The target was an RNA polymerase sigma factor from Pseudomonadota.

Target sequence: MSTGEAGDAAGPAFRQQVVAMLPRLRRFARGLTGGSAADADDLVQIAVMRAIERAGQWVVGTRLDSWLFRIVHNAWIDEVRSRKVREADPDADFDRMVGDHGEPRVEASLTLEAVRKATAKLPEEQRAVLMLVCVEGLSYRDAADSLGVPIGTVMSRLARARAALAARLGGARPGAAGGNVIKLG

Starting minibinder sequence: MSILERLKKIRSKIDEILRLTKLLIDLAEMMIKNGNGEFKEKLKELKKQYKETDKAYKEFLKFEKKVLKAL

Predicted structure:
């Protein structure tokens, strides 16, 4: 469904809505890019430019947040494709950025830092669904719209993401008697 | 950065903390259900953290609304 009012859809009201969404778009982008603030800022910049160019394609009355998340996600897919062609920067010594070999992790337990790190290690499709549903609060249907996949795919990816997070965050602890890692009850 | 942009950034950060803490609670419950009872004390801690952060978030939202009305 579209409206005739979408002819100059990139007007001030639309732009204000996009600006209001920027913190959430940046948060989603940081999840997609694995925690890199610079990569996330670049991604959001591309997505905002695309959103303005494509404002007429947004159907008034539908959820703008899921539409914008779709644009961010598609921009990320393009970036991943481009990175496959580009050589990584092997000169960066990421261990030195963390402070050499670093202190042993005192806890692999359930902290905000640990879940952010574990989320960054998920396969991209699982990471995107987790971010949209668990962090951005989208319904399964709205997340499916954002990702361009069936709702059943969202549900299965989310289940796998949660199981993978539980395994990673619980994997450093001594094994308890009984079930462990990804054991579904 | 304008005052409005700063407020939106702070709100987004607090919201993220709440949502990630809720995710951590859900994961801890899953681990305990699967026999990893050693996470029960951590779950209690996470629920307390969530409650405290939620209270601070609601207070922030009231403050933000007052600032927006004054502008």
């Amino acid at each position: 469904m579209s409206t005739g009012e979408a002819g100059d859809a990139a007007g001030p009201a639309f732009r204000q809505q996009v600006v209001a969404m920027l913190p959430r778009l940046r948060r989603f982008a940081r999840g997609l890019t694995g925690g890199s603030a610079a990569d996330a800022d670049d991604l959001v910049q591309i997505a905002v430019m695309r959103a303005i160019e494509r404002a007429g394609q947004w159907v008034v009355g539908t959820r703008l947040d899921s539409w914008l998340f779709r644009i961010v996600h598609n921009a990320w897919i393009d970036e991943v494709r481009s990175r496959k062609v580009r050589e990584a920067d092997p000169d960066a010594d990421f261990d030195r950025m963390v402070g050499d070999h670093g202190e042993p992790r005192v806890e692999a337990s359930l902290t905000l830092e640990a879940v952010r790190k574990a989320t960054a290690k998920l396969p991209e499709e699982q990471r995107a669904v987790l971010m949209l549903v668990c962090v951005e609060g989208l319904s399964y249907r709205d997340a499916a719209d954002s990702l361009g996949v069936p709702i059943g795919t969202v549900m299965s990816r989310l289940a796998r993401a949660r199981a993978a997070l539980a395994a990673r965050l619980g994997g450093a602890r001594p094994g308890a008697a009984g079930g462990n890692v990804i054991k579904l009850g | 950065m304008s005052i409005l942009e700063r407020l939106k950034k702070i709100r987004s950060k607090i919201d993220e903390i709440l949502r990630l803490t809720k995710l951590l609670i859900d994961l801890a419950e899953m681990m305990i259900k699967n026999g990893n009872g050693e996470f029960k004390e951590k779950l209690k801690e996470l629920k307390k953290q969530y409650k405290e952060t939620d209270k601070a978030y609601k207070e922030f939202l009231k403050f933000e609304k007052k600032v927006l009305k004054a502008l």

All structures and effects on binding described here were computational predictions, not measurements.

## Mutant 1: K9E

Binder K9, in helix 1, had no stable contact with the target. The K9E mutant was predicted to bind better than the starting design and became the baseline. E9 formed a salt bridge with target R26, and binder S12 gained a hydrogen bond to target R27. Replacing a positive charge with a negative one probably suited this arginine-rich target helix.

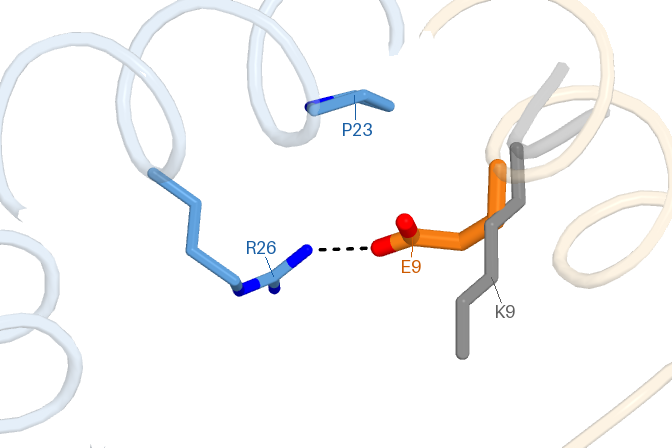
K9E with target P23 and R26, showing the old side chain in gray, the new one in orange and target residues in blue. In every panel, a dashed line is a polar contact in that particular model; the text counts only contacts that most of the models share.

## Mutant 2: N36G+L68K

Neither N36, in the binder's loop, nor L68, in its second helix, touched the target consistently. Predicted binding improved after N36G+L68K, and both changes were kept. The new residues also stayed clear of the target, so contacts did not explain the gain. Glycine may have eased the turn between the helices, or lysine may have suited an exposed site.

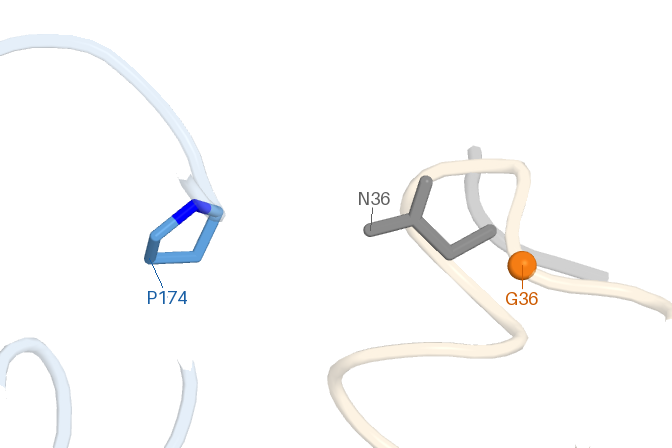
N36G with target P174.

## Mutant 3: D15Q

Binder D15, in helix 1, formed a salt bridge with target R27. Modelling of D15Q indicated impaired binding, and D15 was retained. Q15 only grazed R27, while binder R19 gained a hydrogen bond to the backbone of target E136 and contact with target G137. These additions apparently did not make up for the lost charge pair.

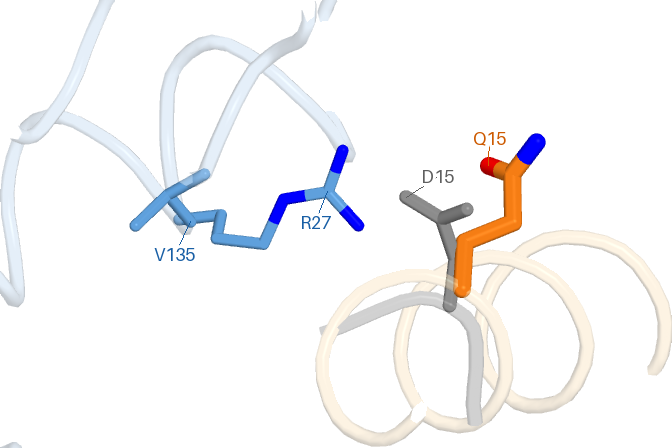
D15Q with target R27 and V135.

## Mutant 4: L24A

Binder L24, in helix 1, rested against target L110, T111, L112 and V115. The prediction for L24A was much poorer binding, and the change was dropped. A24 kept only marginal contact with L110 and V115. The binder shifted, bringing its S12 and E16 against target R30 and breaking the salt bridge between its E9 and target R26. Alanine was probably too small to fill this largely hydrophobic site and hold the helix in place.

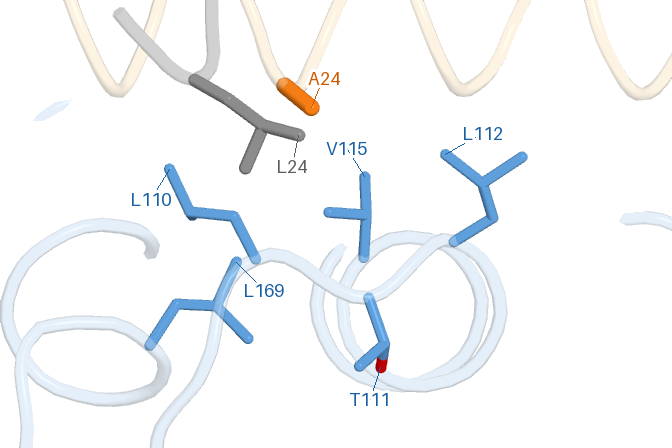
L24A with target L110, T111, L112, V115 and L169.

## Mutant 5: K8A+I17E

In binder helix 1, K8 brushed target P23 and I17 lay against target L112. The K8A+I17E mutant outperformed the baseline in predicted binding and replaced it. A8 and E17 made essentially the same contacts as their predecessors, leaving the gain unexplained by packing. Both changes made the binder's net charge more negative, which may have helped near the target's arginines, but neither was tested alone.

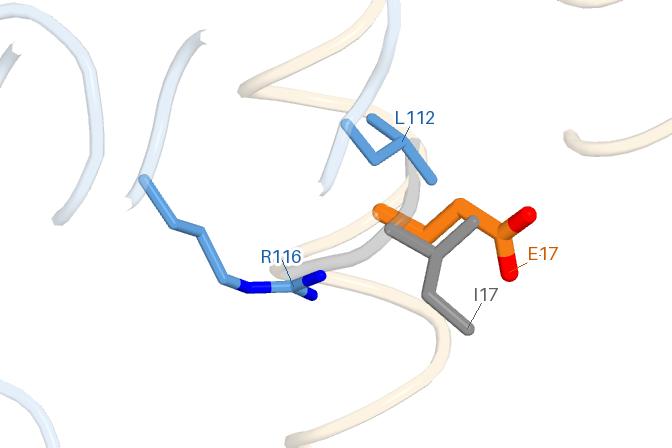
I17E with target L112 and R116.

## Mutant 6: R19M+L24A

Binder R19, in helix 1, contacted target V135 and hydrogen-bonded to its backbone, despite lying near the like-charged target R27. Binder L24 occupied the patch around target L112. After R19M+L24A, computed binding was reduced, and the baseline stood. M19 touched target R27, G31, M131 and V135 without the hydrogen bond, while A24 scarcely reached its patch. The binder moved much as it had with L24A alone, suggesting that the methionine contacts could not replace the leucine anchor.

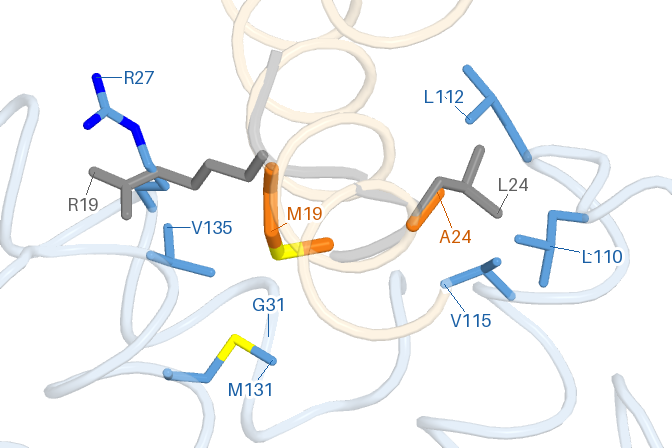
R19M+L24A with target R27, L112, V115, M131 and V135, the baseline binder superposed on the mutant.

## Mutant 7: L24A+M31N

This mutant combined L24A, beside target L110 and V115, with a change at binder M31, which contacted target L110, A166, L169 and G170 from late in helix 1. The model indicated weaker binding for L24A+M31N, and neither change was kept. A24 merely skimmed L110, N31 did the same at A166, and binder L20 lost contact with V115. Reduced hydrophobic packing was the likely cause, although the share due to M31N was unresolved.

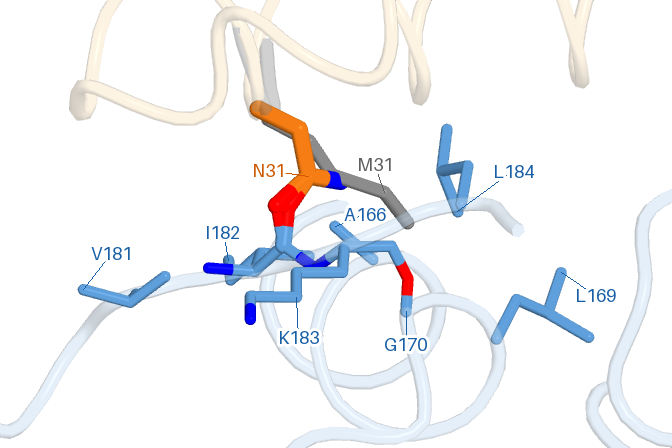
M31N with target A166, L169, G170 and nearby residues.

## Mutant 8: E17F+R19M

Binder E17 lay against target L112, and binder R19 hydrogen-bonded to the backbone of target V135. Overall, E17F+R19M gave far poorer predicted binding and was set aside. F17 contacted target L112 and I182, and M19 contacted target R27, R30, M131 and V135. The binder shifted, separating its E9 from target R26 and bringing its R11 near that arginine, while its S12 lost hydrogen bonding to target R27. The added nonpolar contact apparently did not offset the disrupted polar interactions.

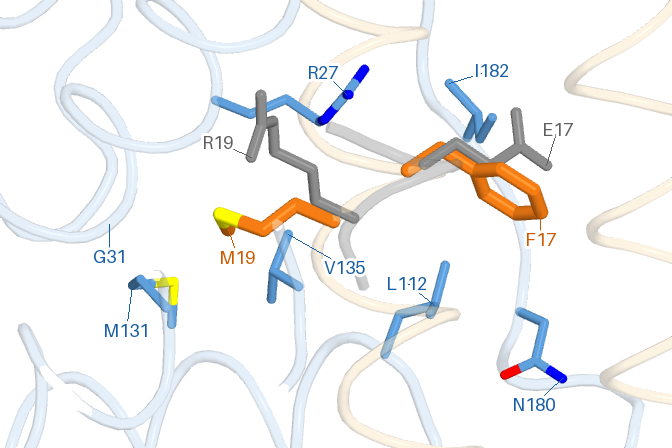
E17F+R19M with target R27, L112, M131, V135 and I182, the baseline binder superposed on the mutant.

## Mutant 9: E17I+G36N

These changes restored the starting residues at binder E17, which touched target L112, and G36, which had no lasting target contact. The E17I+G36N mutant was predicted to bind less well than the baseline, so E17 and G36 stayed. Contacts at both positions were unchanged and offered no explanation. The result suggested that at least one of E17 and G36 was beneficial, without showing which.

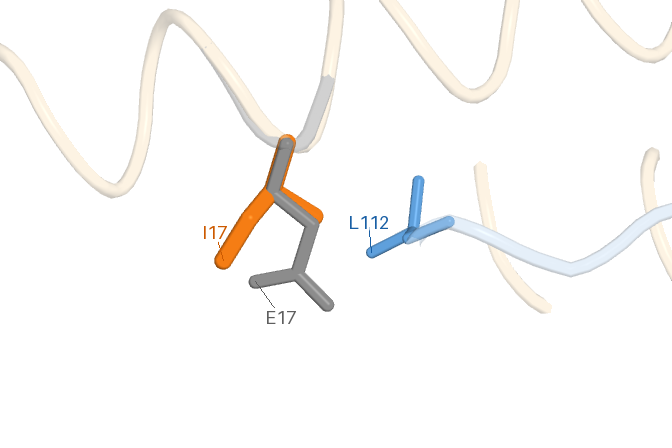
E17I with target L112.

## Mutant 10: M30E+M31I

Binder M30 leaned on target R162, and binder M31 spanned target L110, A166, L169 and G170. Predicted binding was about the same after M30E+M31I, and the baseline was retained. E30 made no stable contact, even with R162, while I31 kept A166 and G170. Binder S12 gained contact with target P23, and binder L46 lost contact with target L110. Neither methionine appeared essential, perhaps because isoleucine preserved enough of the nonpolar surface.

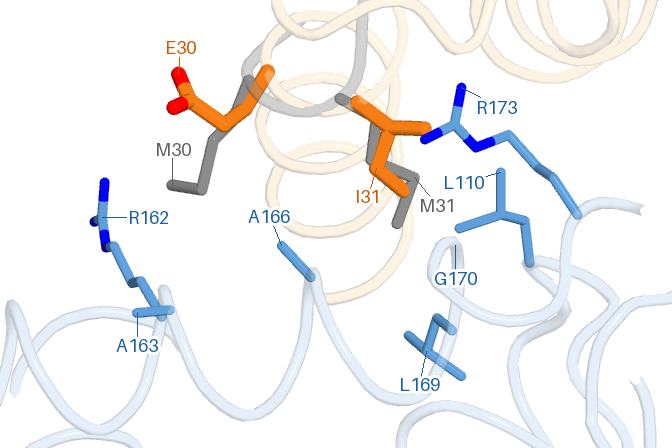
M30E+M31I with target L110, R162, A166, L169 and G170.

## Mutant 11: L27Y

Binder L27, in helix 1, sat against target R162 and L165. Modelling of L27Y showed severely impaired binding, and leucine was kept. Y27 instead contacted target L110, A166 and L169 and hydrogen-bonded to the L169 backbone. The binder moved, gaining a salt bridge from its D26 to target R162, but its L20 and L23 lost target V115 and L130, respectively. The aromatic ring was probably too bulky for the leucine's site and displaced the neighboring packing.

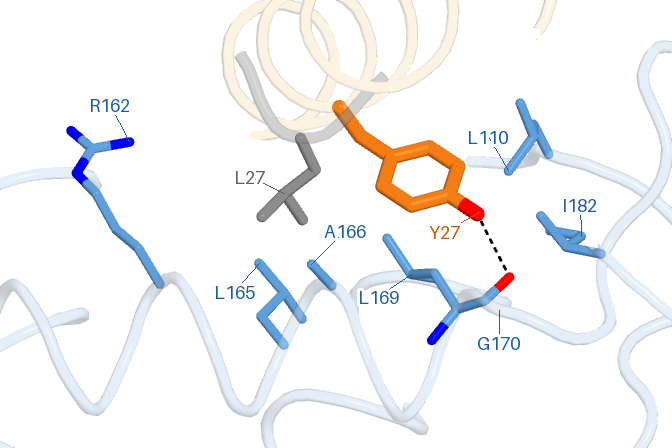
L27Y with target L110, R162, L165, A166 and L169.

## Mutant 12: E38K

Binder E38, early in helix 2, made only glancing contact with target N180. The E38K mutant was predicted to perform on par with the baseline and was not adopted. K38 had no persistent target contact. Charge at this peripheral position seemed to matter little.

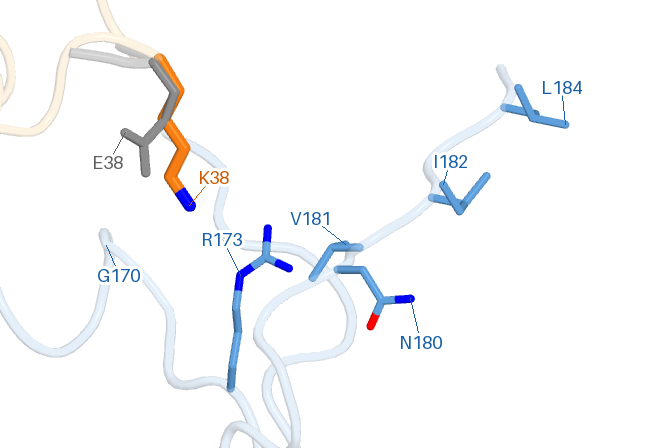
E38K with target R173, N180 and nearby residues.

## Mutant 13: S12D+G37D

Binder S12, in helix 1, hydrogen-bonded to target R27, whereas binder G37, at the start of helix 2, had no regular partner on the target. Computed binding fell after S12D+G37D, and both changes were discarded. D12 rested on target P23 without bonding to R27, D37 formed no stable contact, and binder E9 lost its salt bridge to target R26. Aspartate may have fitted position 12 poorly despite the nearby arginines, though losing the flexible glycine could also have contributed.

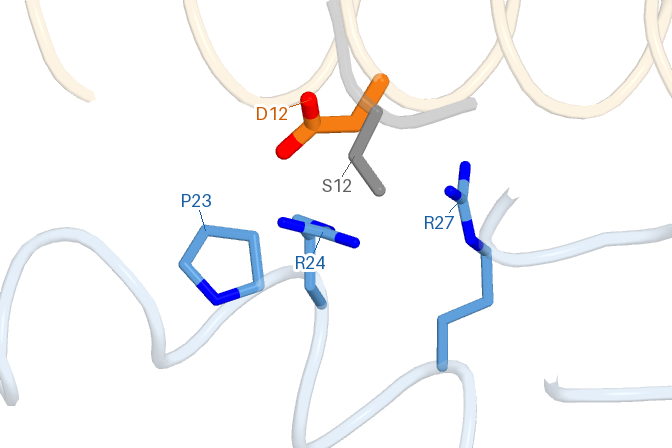
S12D with target P23, R24 and R27.

## Mutant 14: E16P

Binder E16, in the middle of helix 1, contacted target R27 and formed a salt bridge with target R116. The net prediction for E16P was much weaker binding, and E16 remained. P16 still touched R27 but could not pair with R116. A hydrogen bond from binder S12 and the salt bridge from binder D15, both to R27, also disappeared. Proline lacks a backbone amide hydrogen, so it probably distorted the helix as well as removing a useful charge.

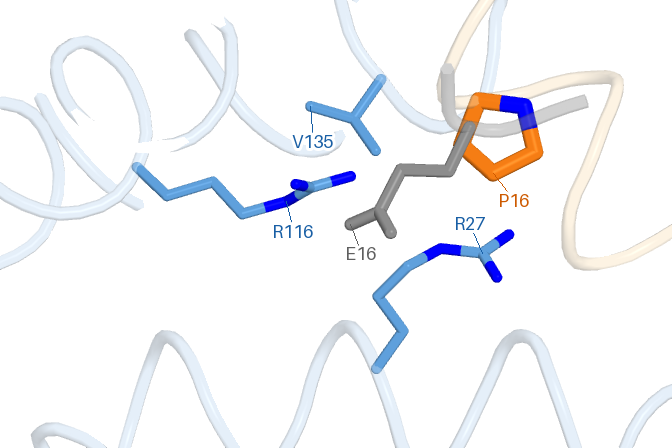
E16P with target R27, R116 and V135.

## Mutant 15: E38L+L46R

In binder helix 2, E38 grazed target N180 and L46 lay against target L110. The E38L+L46R mutant fared far worse than the baseline in predicted binding and was rejected. L38 lightly touched target L184, R46 hydrogen-bonded to the L110 backbone, and binder E9 lost its pairing with target R26. Since position 38 had tolerated lysine, replacing hydrophobic packing with a charged group at 46 was the likelier cause, although L46R was not tested alone.

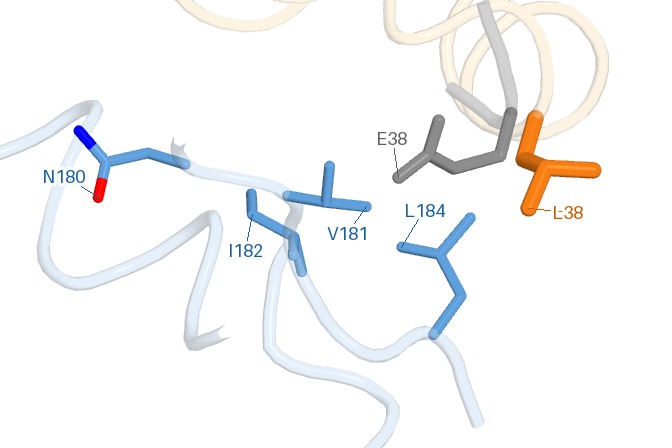
E38L with target N180, V181, I182 and L184.

## Mutant 16: E16L+E38I

Binder E16 paired with target R116 and touched target R27, while binder E38 just reached target N180. Binding was predicted to decline after E16L+E38I, and the baseline was unchanged. L16 contacted target R27 and V135, and I38 brushed target A108. The binder shifted, and its E9 and S12 lost their polar links to target R26 and R27. As with E16P, loss of the R116 salt bridge plausibly contributed, but an effect of I38 could not be excluded.

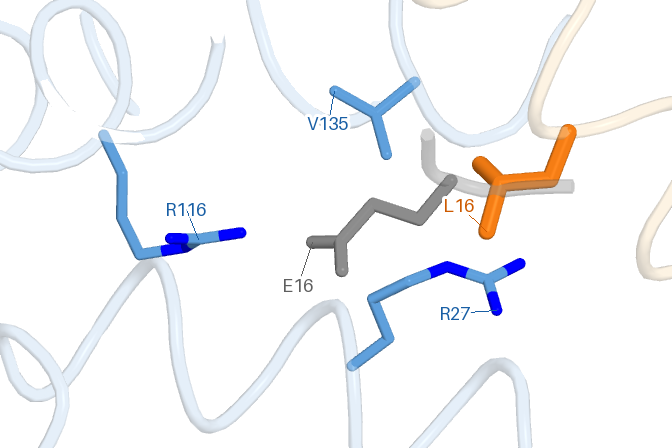
E16L with target R27, R116 and V135.

## Mutant 17: L20K+M30E

In binder helix 1, L20 nestled against target V115 and R116, and M30 against target R162. The model indicated greatly impaired binding for L20K+M30E, which was not carried forward. The binder could not be placed reliably, so no new contacts could be assigned. M30E had been tolerated alongside M31I, making L20K the more likely cause. Lysine there would have put a positive charge against a valine and an arginine.

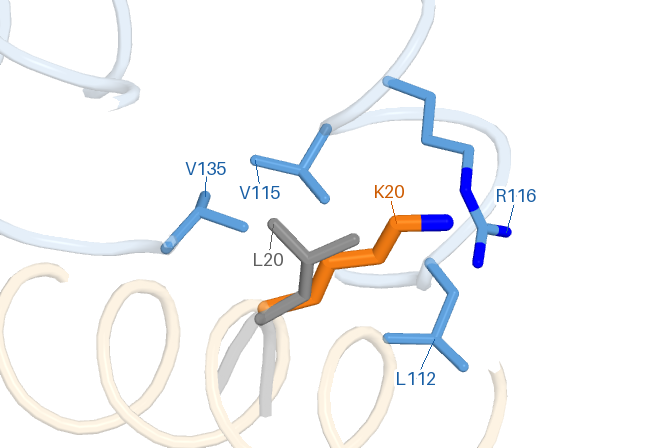
L20K with target L112, V115, R116 and V135, the mutant superposed on the baseline.

## Mutant 18: G35H+G36H

The binder's loop glycines G35 and G36 made no sustained contact with the target. The computed result for G35H+G36H was much poorer binding, and both glycines were retained. Neither histidine engaged the target steadily, so the contacts gave no explanation. Glycine adopts backbone angles that are unfavorable for other residues, and the turn may have needed that freedom at one or both positions.

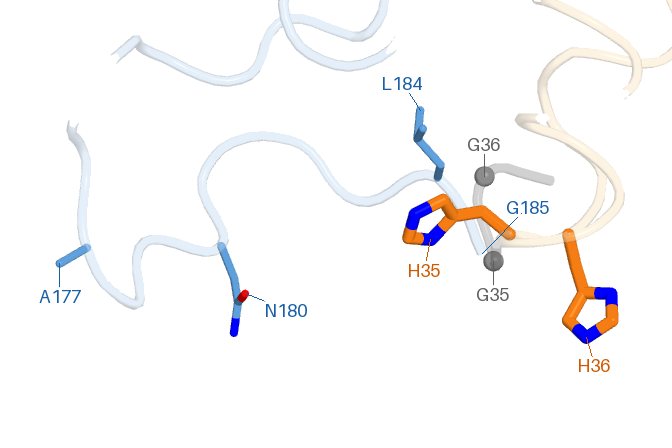
G35H+G36H with target A177, N180, L184 and G185.

## Final design and target preferences

The best design was mutant 5, which carried K8A+K9E+I17E+N36G+L68K relative to the starting design and was predicted to bind far better. Its interface was modelled with confidence.

Final sequence: MSILERLAEIRSKIDEELRLTKLLIDLAEMMIKNGGGEFKEKLKELKKQYKETDKAYKEFLKFEKKVKKAL

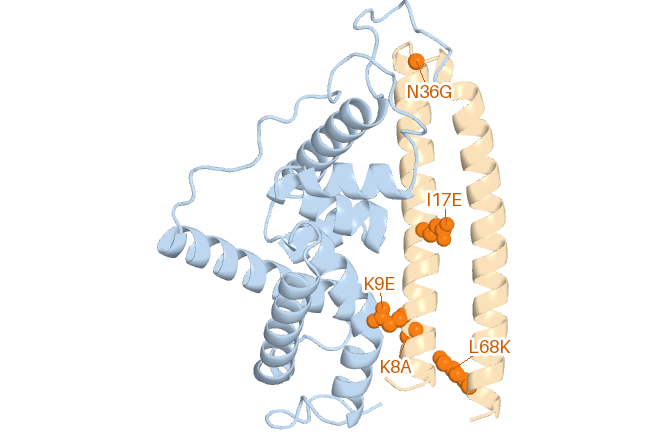
The final complex, with the target in pale blue, the binder in pale orange and the side chains that differ from the start as orange spheres.

The predictions favored a hydrophobic face on binder helix 1, with L20 against target V115 and R116, L23 against target L130, L24 in the patch around target L110 and L112, and L27 against target R162 and L165. Side-chain size appeared important, since alanine at 24 and tyrosine at 27 each sharply reduced predicted binding. Binder M31, F39, K42 and L46 surrounded target L110. Mutants that included a positive charge at 20 or 46 fared very poorly, whereas M30E+M31I and E38K were tolerated.

Beside this core, the predictions favored acidic side chains positioned to meet the target's arginines: binder E9 with R26, D15 with R27 and E16 with R116. Binder S12 added hydrogen bonds to target R27, and binder R19 bonded to the backbone of target V135. Extra negative charge was not always helpful, as S12D+G37D showed. Evidence from combined changes also supported keeping glutamate at 17 and glycines in the loop. The models argued against proline within helix 1, resizing or charging the core leucines, and trading salt bridges or hydrogen bonds for additional nonpolar contact.